# Designing a minibinder for a bacterial cupin

The target is a bacterial cupin type-2 domain-containing protein.

Target sequence: MVERTGVSDKGEVFKRLQEEGYTNLYVWSDFPGTYYDWHTHPFNEVRWVLEGEITIGTEREVVTLRAGDRLDVPAGTRHWAKVGKDGVIYVCGSKV

Starting binder sequence: QSKLKAEKKITQLSPNKARLEIVIRDEKGKVVLEAEVTVYADGYLEGINDTVEVKEVEEAEKLMEEALKEAMEVMGVDSSKLRFSFQ

Predicted starting complex, target first:
């Protein structure tokens, strides 16, 4: 599920995700053009982009995220990810 | 079938901060993932991946998580609740 929040301030992103019960919040960066092949995660995952661009594909849809965009990936969802030409910086979190 | 192996270096920078440098290779010695992560005692982390293609994502995630937990343990803190995943 994609949400175009318009919020890309790290402090505000952390605050919102903490209020929603996400734990294990951290910041991750990927080099331009990085590709993560098809995989799943065992927990519900959130990705909230602070800077740059990343495209995520599932079996049903393909979505591109930029600064201020949020994606929730339910546990067990098969997906791949391709990082844009300028890289990406995003906040990660998970919850049961 | 492929089995990944991690080579890691953990440097404690302060009582509350450690640096993890990690390279994960397949059985042929090819780099599958190379990353640098700053790990904080409270479980916060900031990391960067400089690998173009990550194919064995789930196995690489397990090895990365193990290494991050080791970094927390070097600082003397409980690592049992740490969870990590790539995109």
């Amino acid at each position: 599920m994609v949400e175009r929040t318009g919020v890309s301030d790290k402090g505000e992103v952390f605050k919102r995700l903490q209020e929603e019960g996400y734990t294990n919040l951290y910041v991750w960066s990927d080099f331009p053009g990085t590709y993560y092949d098809w995989h799943t995660h065992p927990f519900n995952e959130v990705r909230w982009v602070l800077e740059g661009e990343i495209t995520i594909g599932t079996e049903r849809e393909v979505v591109t995220l930029r600064a201020g965009d949020r994606l929730d990936v339910p546990a067990g969802t098969r997906h791949w990810a391709k990082v844009g030409k300028d890289g990406v910086i995003y906040v990660c979190g998970s919850k049961v | 079938q492929s089995k990944l192996k991690a080579e890691k270096k953990i440097t404690q920078l302060s009582p509350n901060k450690a640096r993890l440098e990690i390279v994960i290779r397949d059985e042929k010695g090819k780099v599958v993932l190379e990353a640098e992560v700053t790990v904080y005692a409270d479980g916060y982390l900031e990391g960067i991946n400089d690998t173009v293609e990550v194919k064995e994502v789930e196995e690489a995630e397990k090895l990365m998580e193990e290494a991050l937990k080791e970094a927390m343990e070097v600082m003397g803190v409980d690592s049992s609740k740490l969870r990590f995943s790539f995109q």

Every structure and every change in binding described here comes from computation, and none has been checked by experiment.

## The pairing strand and the tail

Does changing glutamate 46 to leucine give this binder better affinity than the starting design has?

Prediction: No, about equal affinity. Glu46, on the binder's fourth strand, forms a salt bridge with target Lys10. Leucine trades this for packing against target Val27, which may offset the loss. The starting sequence remains the working design.

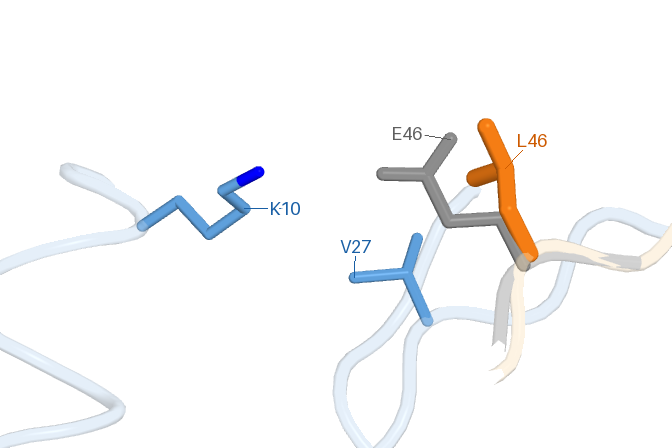
Glutamate 46 (gray) to leucine (orange), with target Lys10 and Val27 in blue. Dashes in these pictures mark polar contacts in a single prediction; the text follows the consensus of the predictions, so the two can differ.

Does changing valine 52 to proline, phenylalanine 86 to leucine and glutamine 87 to tyrosine reduce binding?

Prediction: No, it increases it. Binder Pro52 keeps its loop's backbone hydrogen bond to target Tyr35. In the binder's tail, Leu86 still rests against target Trp28 and Tyr36. Tyr87 occupies the same target pocket as glutamine, near Ile54, Ile56 and Tyr90, but lacks its hydrogen bond to target Arg47. These contacts do not explain the gain or single out a substitution. All three enter the working design.

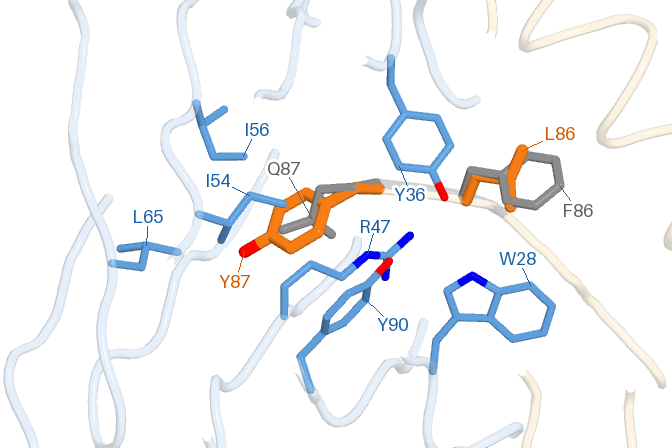
Glutamine 87 to tyrosine and phenylalanine 86 to leucine, with target Trp28, Tyr36, Arg47 and Tyr90.

Suppose you might order a design changing lysine 55 to leucine and leucine 82 to tyrosine. Does it bind better or worse than the working design?

Prediction: Worse; binding drops. Both loop positions behave as before, with 55 against target Asp37 and 82 grazing target Asn24. Neighboring binder Arg83 loses hydrogen bonds to target Thr23 and Asn24, a possible cause. Neither substitution is kept.

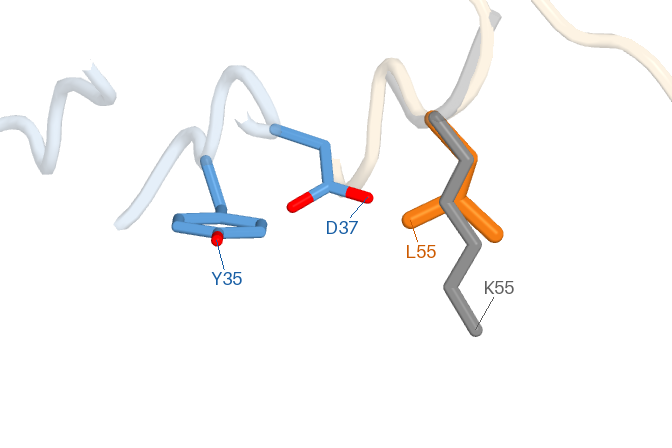
Lysine 55 to leucine, with target Tyr35 and Asp37.

How would you rate glutamate 46 to methionine for binding?

Prediction: Very harmful, most likely. The salt bridge to target Lys10 disappears, and methionine only brushes target Val27. Leucine's tolerated loss of that bridge suggests that its firmer packing matters, although the two are tried in different backgrounds. Glu46 stays.

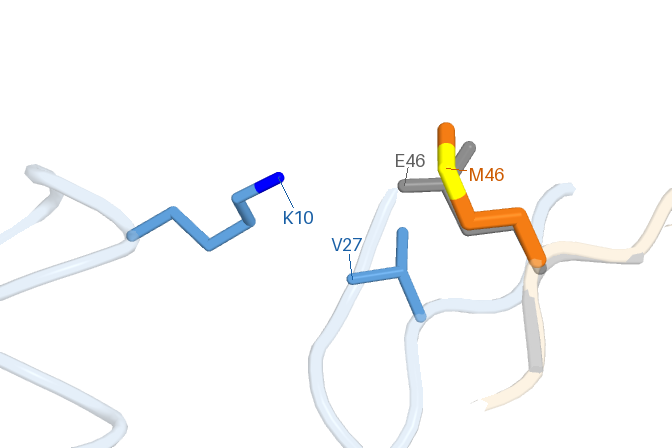
Glutamate 46 to methionine, with target Lys10 and Val27.

After changing leucine 45 to methionine and glycine 47 to methionine, does the binder attach better?

Prediction: No, it attaches less well. Binder Gly47 pairs backbone to backbone with target Val27 and Ser29. Met47 reaches target Trp28 but loses the Val27 bond, while position 45 loses its own Trp28 contact. The added bulk may disturb strand pairing. Both substitutions are dropped.

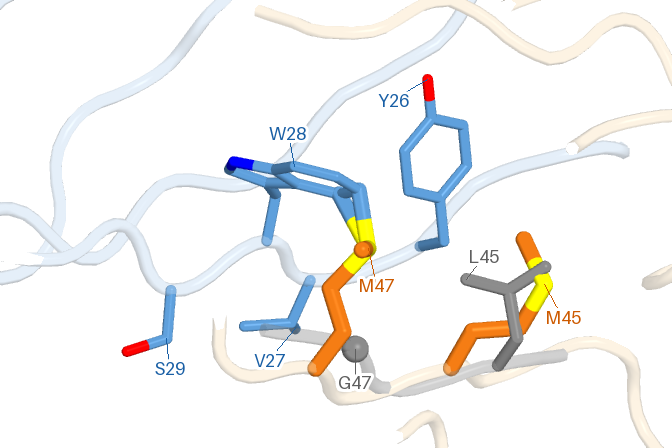
Leucine 45 and glycine 47 to methionine, with target Tyr26, Val27, Trp28 and Ser29.

## The helix, loops and strand

Does changing valine 57 to isoleucine give better affinity than the working design has?

Prediction: No, about equal affinity. This binder helix position lies against target Tyr36 and His39. The longer side chain also reaches target Asp37, with no apparent benefit, so Val57 stays.

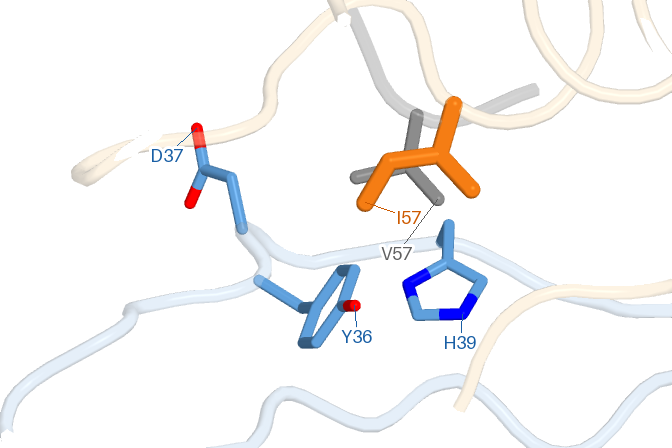
Valine 57 to isoleucine, with target Tyr36, Asp37 and His39.

Does changing glutamate 53 to leucine and serine 85 to valine reduce binding?

Prediction: Yes, it reduces it. Binder loop residue 53 now packs against target Tyr35, which it previously skimmed. In the tail, however, valine lacks the hydroxyl through which Ser85 bonds to target Glu45 and Arg47. Depriving those charged groups of a partner plausibly outweighs the new packing. The working design is unchanged.

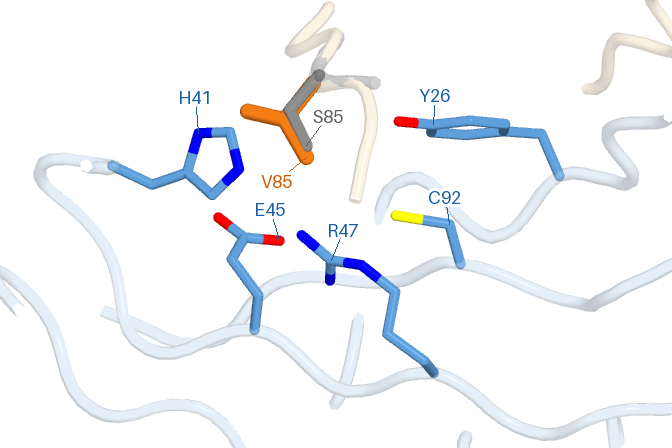
Serine 85 to valine, with target Tyr26, His41, Glu45 and Arg47.

You are considering an order for glycine 47 to glutamine with lysine 81 to phenylalanine. Does this design bind better or worse?

Prediction: Much worse; binding drops sharply. Binder loop position 81 keeps its backbone bond to target Asn24. Binder Gln47 meets target Trp28, but the pairing with target Val27 and the salt bridge to target Lys10 are lost. Crowding along the strand seems the likelier cause, and neither substitution is kept.

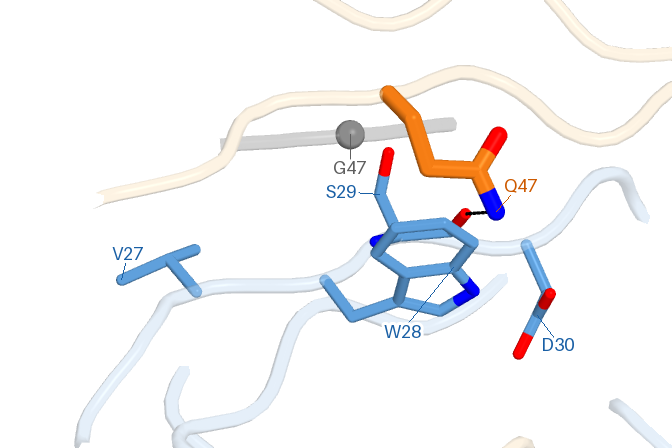
Glycine 47 to glutamine, with target Val27, Trp28, Ser29 and Asp30.

## The pocket and the sheet edge

How would you rate tyrosine 87 to asparagine for binding?

Prediction: Beneficial, most likely. The binder's last residue gives up contact with target Ile54 and Ile56, while its small amide forms hydrogen bonds with target Arg47 and Tyr90. This suggests that satisfying the pocket's polar groups is worth more than filling it with a ring. Asn87 joins the working design.

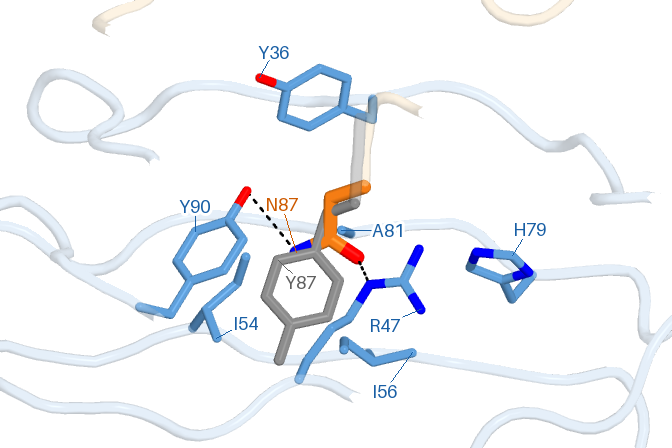
Tyrosine 87 to asparagine, with target Arg47, Ile54, Ile56 and Tyr90.

After changing glycine 47 to tyrosine, isoleucine 48 to aspartate and lysine 81 to serine, does the binder attach better?

Prediction: No, it attaches far less well. Binder Tyr47 leans on target Trp28, and the Val27 pairing and Lys10 salt bridge again disappear. Aspartate also gives up the packing of binder Ile48 against target Ser29 and Phe31. Position 81 hardly meets the target either way, so the strand substitutions are the likelier causes. All three are discarded.

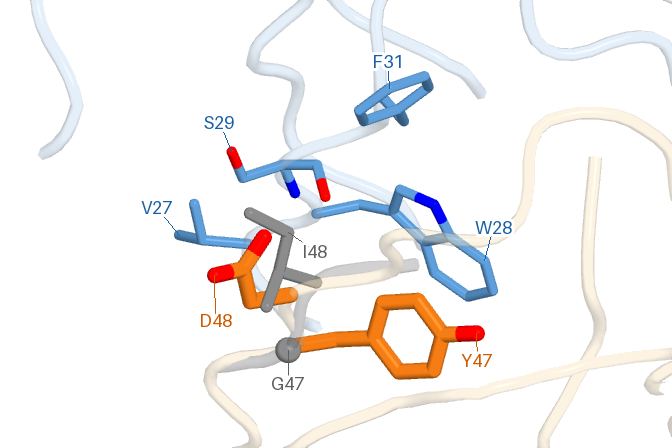
Glycine 47 to tyrosine and isoleucine 48 to aspartate, with target Val27, Trp28, Ser29 and Phe31.

Does changing tyrosine 44 to phenylalanine, lysine 81 to serine and leucine 86 to phenylalanine give better affinity?

Prediction: No, poorer affinity. On the binder's strand, Phe44 retains packing with target Phe14, Tyr26 and Val27 but cannot make tyrosine's hydrogen bond to target Lys10. Binder Ser81 gains a backbone bond to target Asn24, and Phe86 has the same partners as leucine. The missing hydroxyl or the bulkier tail could be responsible. None is carried forward.

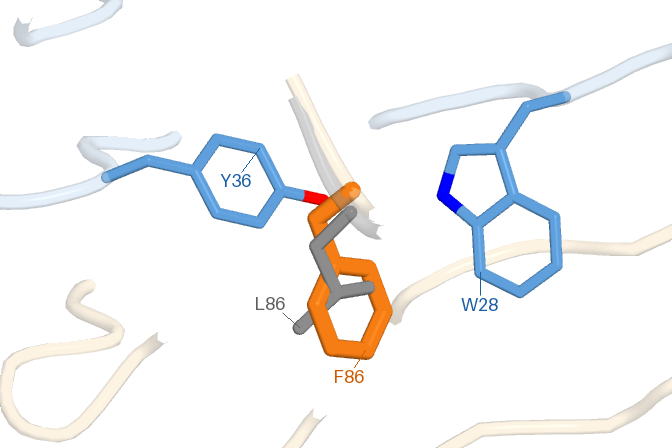
Leucine 86 to phenylalanine, with target Trp28 and Tyr36.

## Around the target's aromatic residues

Does changing aspartate 50 to lysine and alanine 60 to lysine reduce binding?

Prediction: No, it increases it. Binder loop position 50 lies against target Phe31 before and after, and helix position 60 makes no lasting target contact. Elsewhere, binder Met64 gains contact with target Trp28 as binder Ala35 loses it. Added positive charge might suit the target's acidic residues, but no new salt bridge supports this. Both lysines enter the working design.

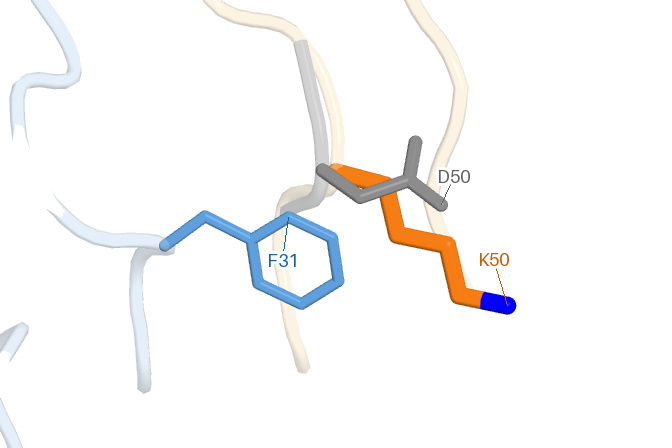
Aspartate 50 to lysine, with target Phe31.

Imagine ordering tyrosine 44 to arginine, leucine 45 to glutamine and asparagine 87 to glutamate together. Does this design bind better or worse?

Prediction: Worse; binding drops. Binder Glu87 gains a salt bridge with target Arg47 but loses the hydrogen bond to target Tyr90, and Gln45 keeps leucine's contacts. Binder Arg44 loses both tyrosine's aromatic packing and its bond to target Lys10, perhaps the greatest cost. The working design stands.

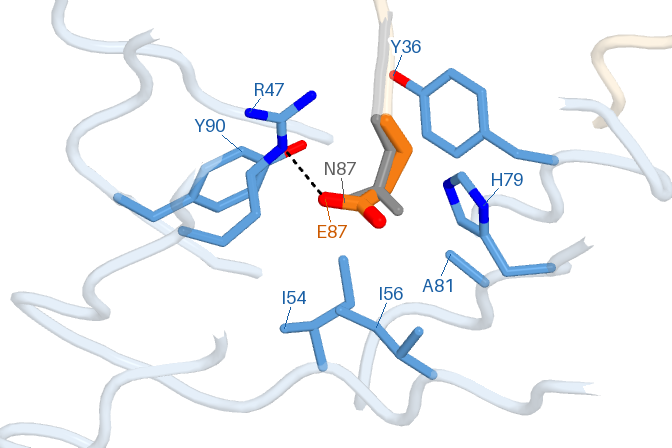
Asparagine 87 to glutamate, with target Tyr36, Arg47, His79 and Tyr90.

How would you rate lysine 50 to methionine for binding?

Prediction: Neutral, most likely. Both long side chains lie against target Phe31, so a positive charge at this particular position appears unnecessary. Lys50 stays.

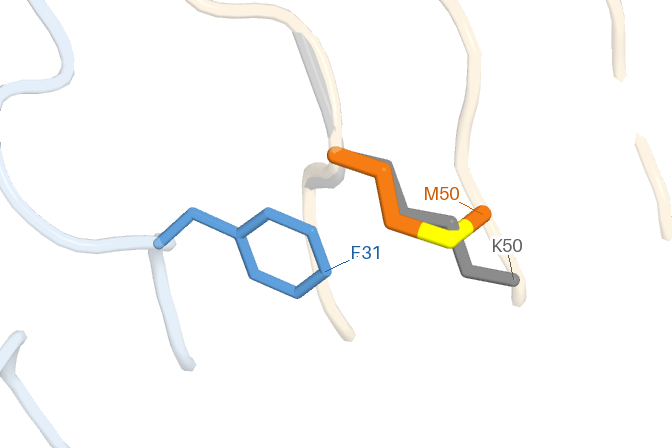
Lysine 50 to methionine, with target Phe31.

After changing glycine 47 to leucine, does the binder attach better?

Prediction: No, it attaches far less well. Leucine keeps the backbone pairing and adds contact with target Trp28. Yet binder Val37 parts from that tryptophan, binder Tyr44 from target Tyr26, and binder Glu46 from target Lys10. This lone substitution suggests that a side chain here displaces surrounding contacts even when the pairing survives. Gly47 stays.

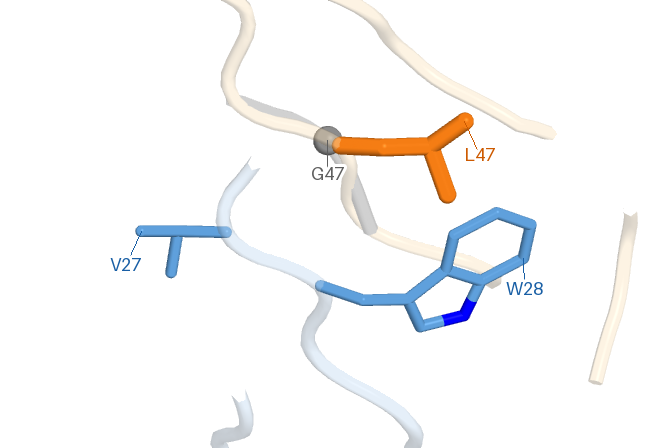
Glycine 47 to leucine, with target Val27 and Trp28.

Does changing isoleucine 48 to lysine and leucine 86 to phenylalanine give better affinity?

Prediction: No, poorer affinity. Lysine fails to reproduce isoleucine's packing against target Ser29 and Phe31. Binder Phe86 still meets target Trp28 and Tyr36, but binder Met64 loses its Trp28 contact. Either loss of nonpolar packing could matter, and neither substitution is kept.

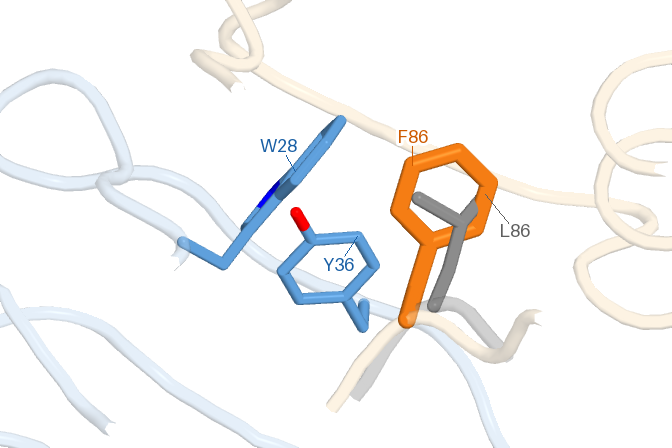
Leucine 86 to phenylalanine, with target Trp28 and Tyr36.

## The pocket and its histidines

Does changing glutamate 61 to glutamine reduce binding?

Prediction: No, binding holds. Either side chain hydrogen bonds from the binder's helix to target His41, so the charge seems dispensable. The working design keeps Glu61.

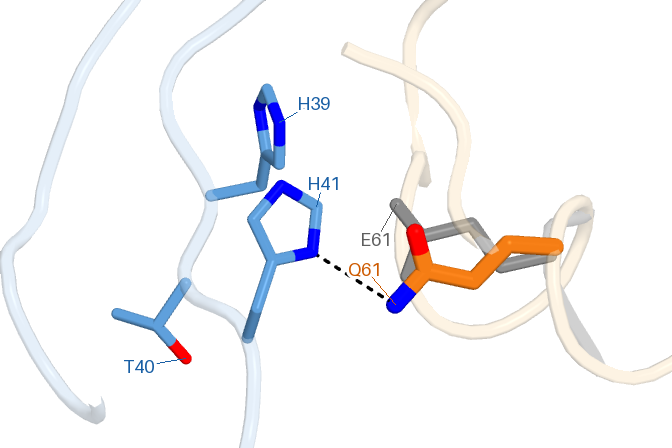
Glutamate 61 to glutamine, with target His39, Thr40 and His41.

You could order glycine 47 to valine with asparagine 87 to phenylalanine. Does that design bind better or worse?

Prediction: Worse; binding drops. Binder Val47 touches target Trp28 and sheds the same surrounding contacts as Leu47. Binder Phe87 reaches target Ile54, Ile56 and Leu71 but cannot make asparagine's hydrogen bond to target Tyr90. Their separate effects are unknown, and both are dropped.

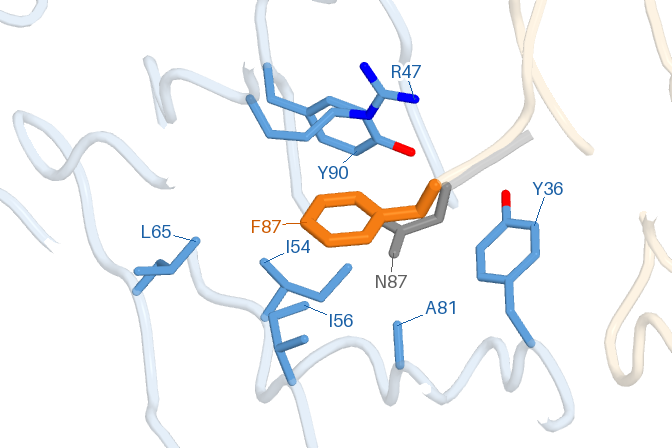
Asparagine 87 to phenylalanine, with target Arg47, Ile54, Ile56 and Tyr90.

## The whole interface

The best design overall: QSKLKAEKKITQLSPNKARLEIVIRDEKGKVVLEAEVTVYADGYLEGINKTPEVKEVEEKEKLMEEALKEAMEVMGVDSSKLRFSLN

It changes valine 52 to proline, phenylalanine 86 to leucine, glutamine 87 to asparagine by way of tyrosine, and aspartate 50 and alanine 60 to lysine. It is predicted to bind far better than the starting design, with a confidently modelled interface.

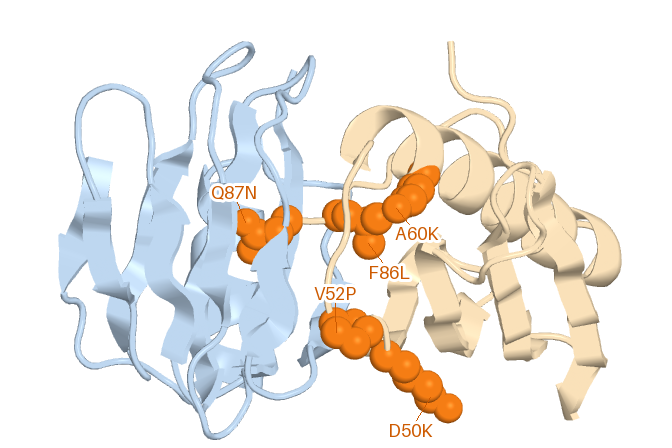
The final complex, with the target pale blue, the binder pale orange and the side chains that differ from the start as orange spheres.

Along the binder's fourth strand, the predictions favor a close fit to the target's sheet. Glycine at 47 is the clearest preference, since every design with a side chain there fares worse. Glutamate suits 46, where leucine is tolerated in the starting design. Tyr44 and a nonpolar Ile48 also look preferable, though that evidence comes from combined substitutions.

In the binder's tail, the predictions favor asparagine over tyrosine at 87 and, less certainly, a hydroxyl at 85 and leucine at 86. Position 50 accepts lysine or methionine, 57 valine or isoleucine, and 61 glutamate or glutamine. They argue against bulk at 47, methionine at 46 and probably charge at 44 or 48, and against adding packing that displaces established contacts.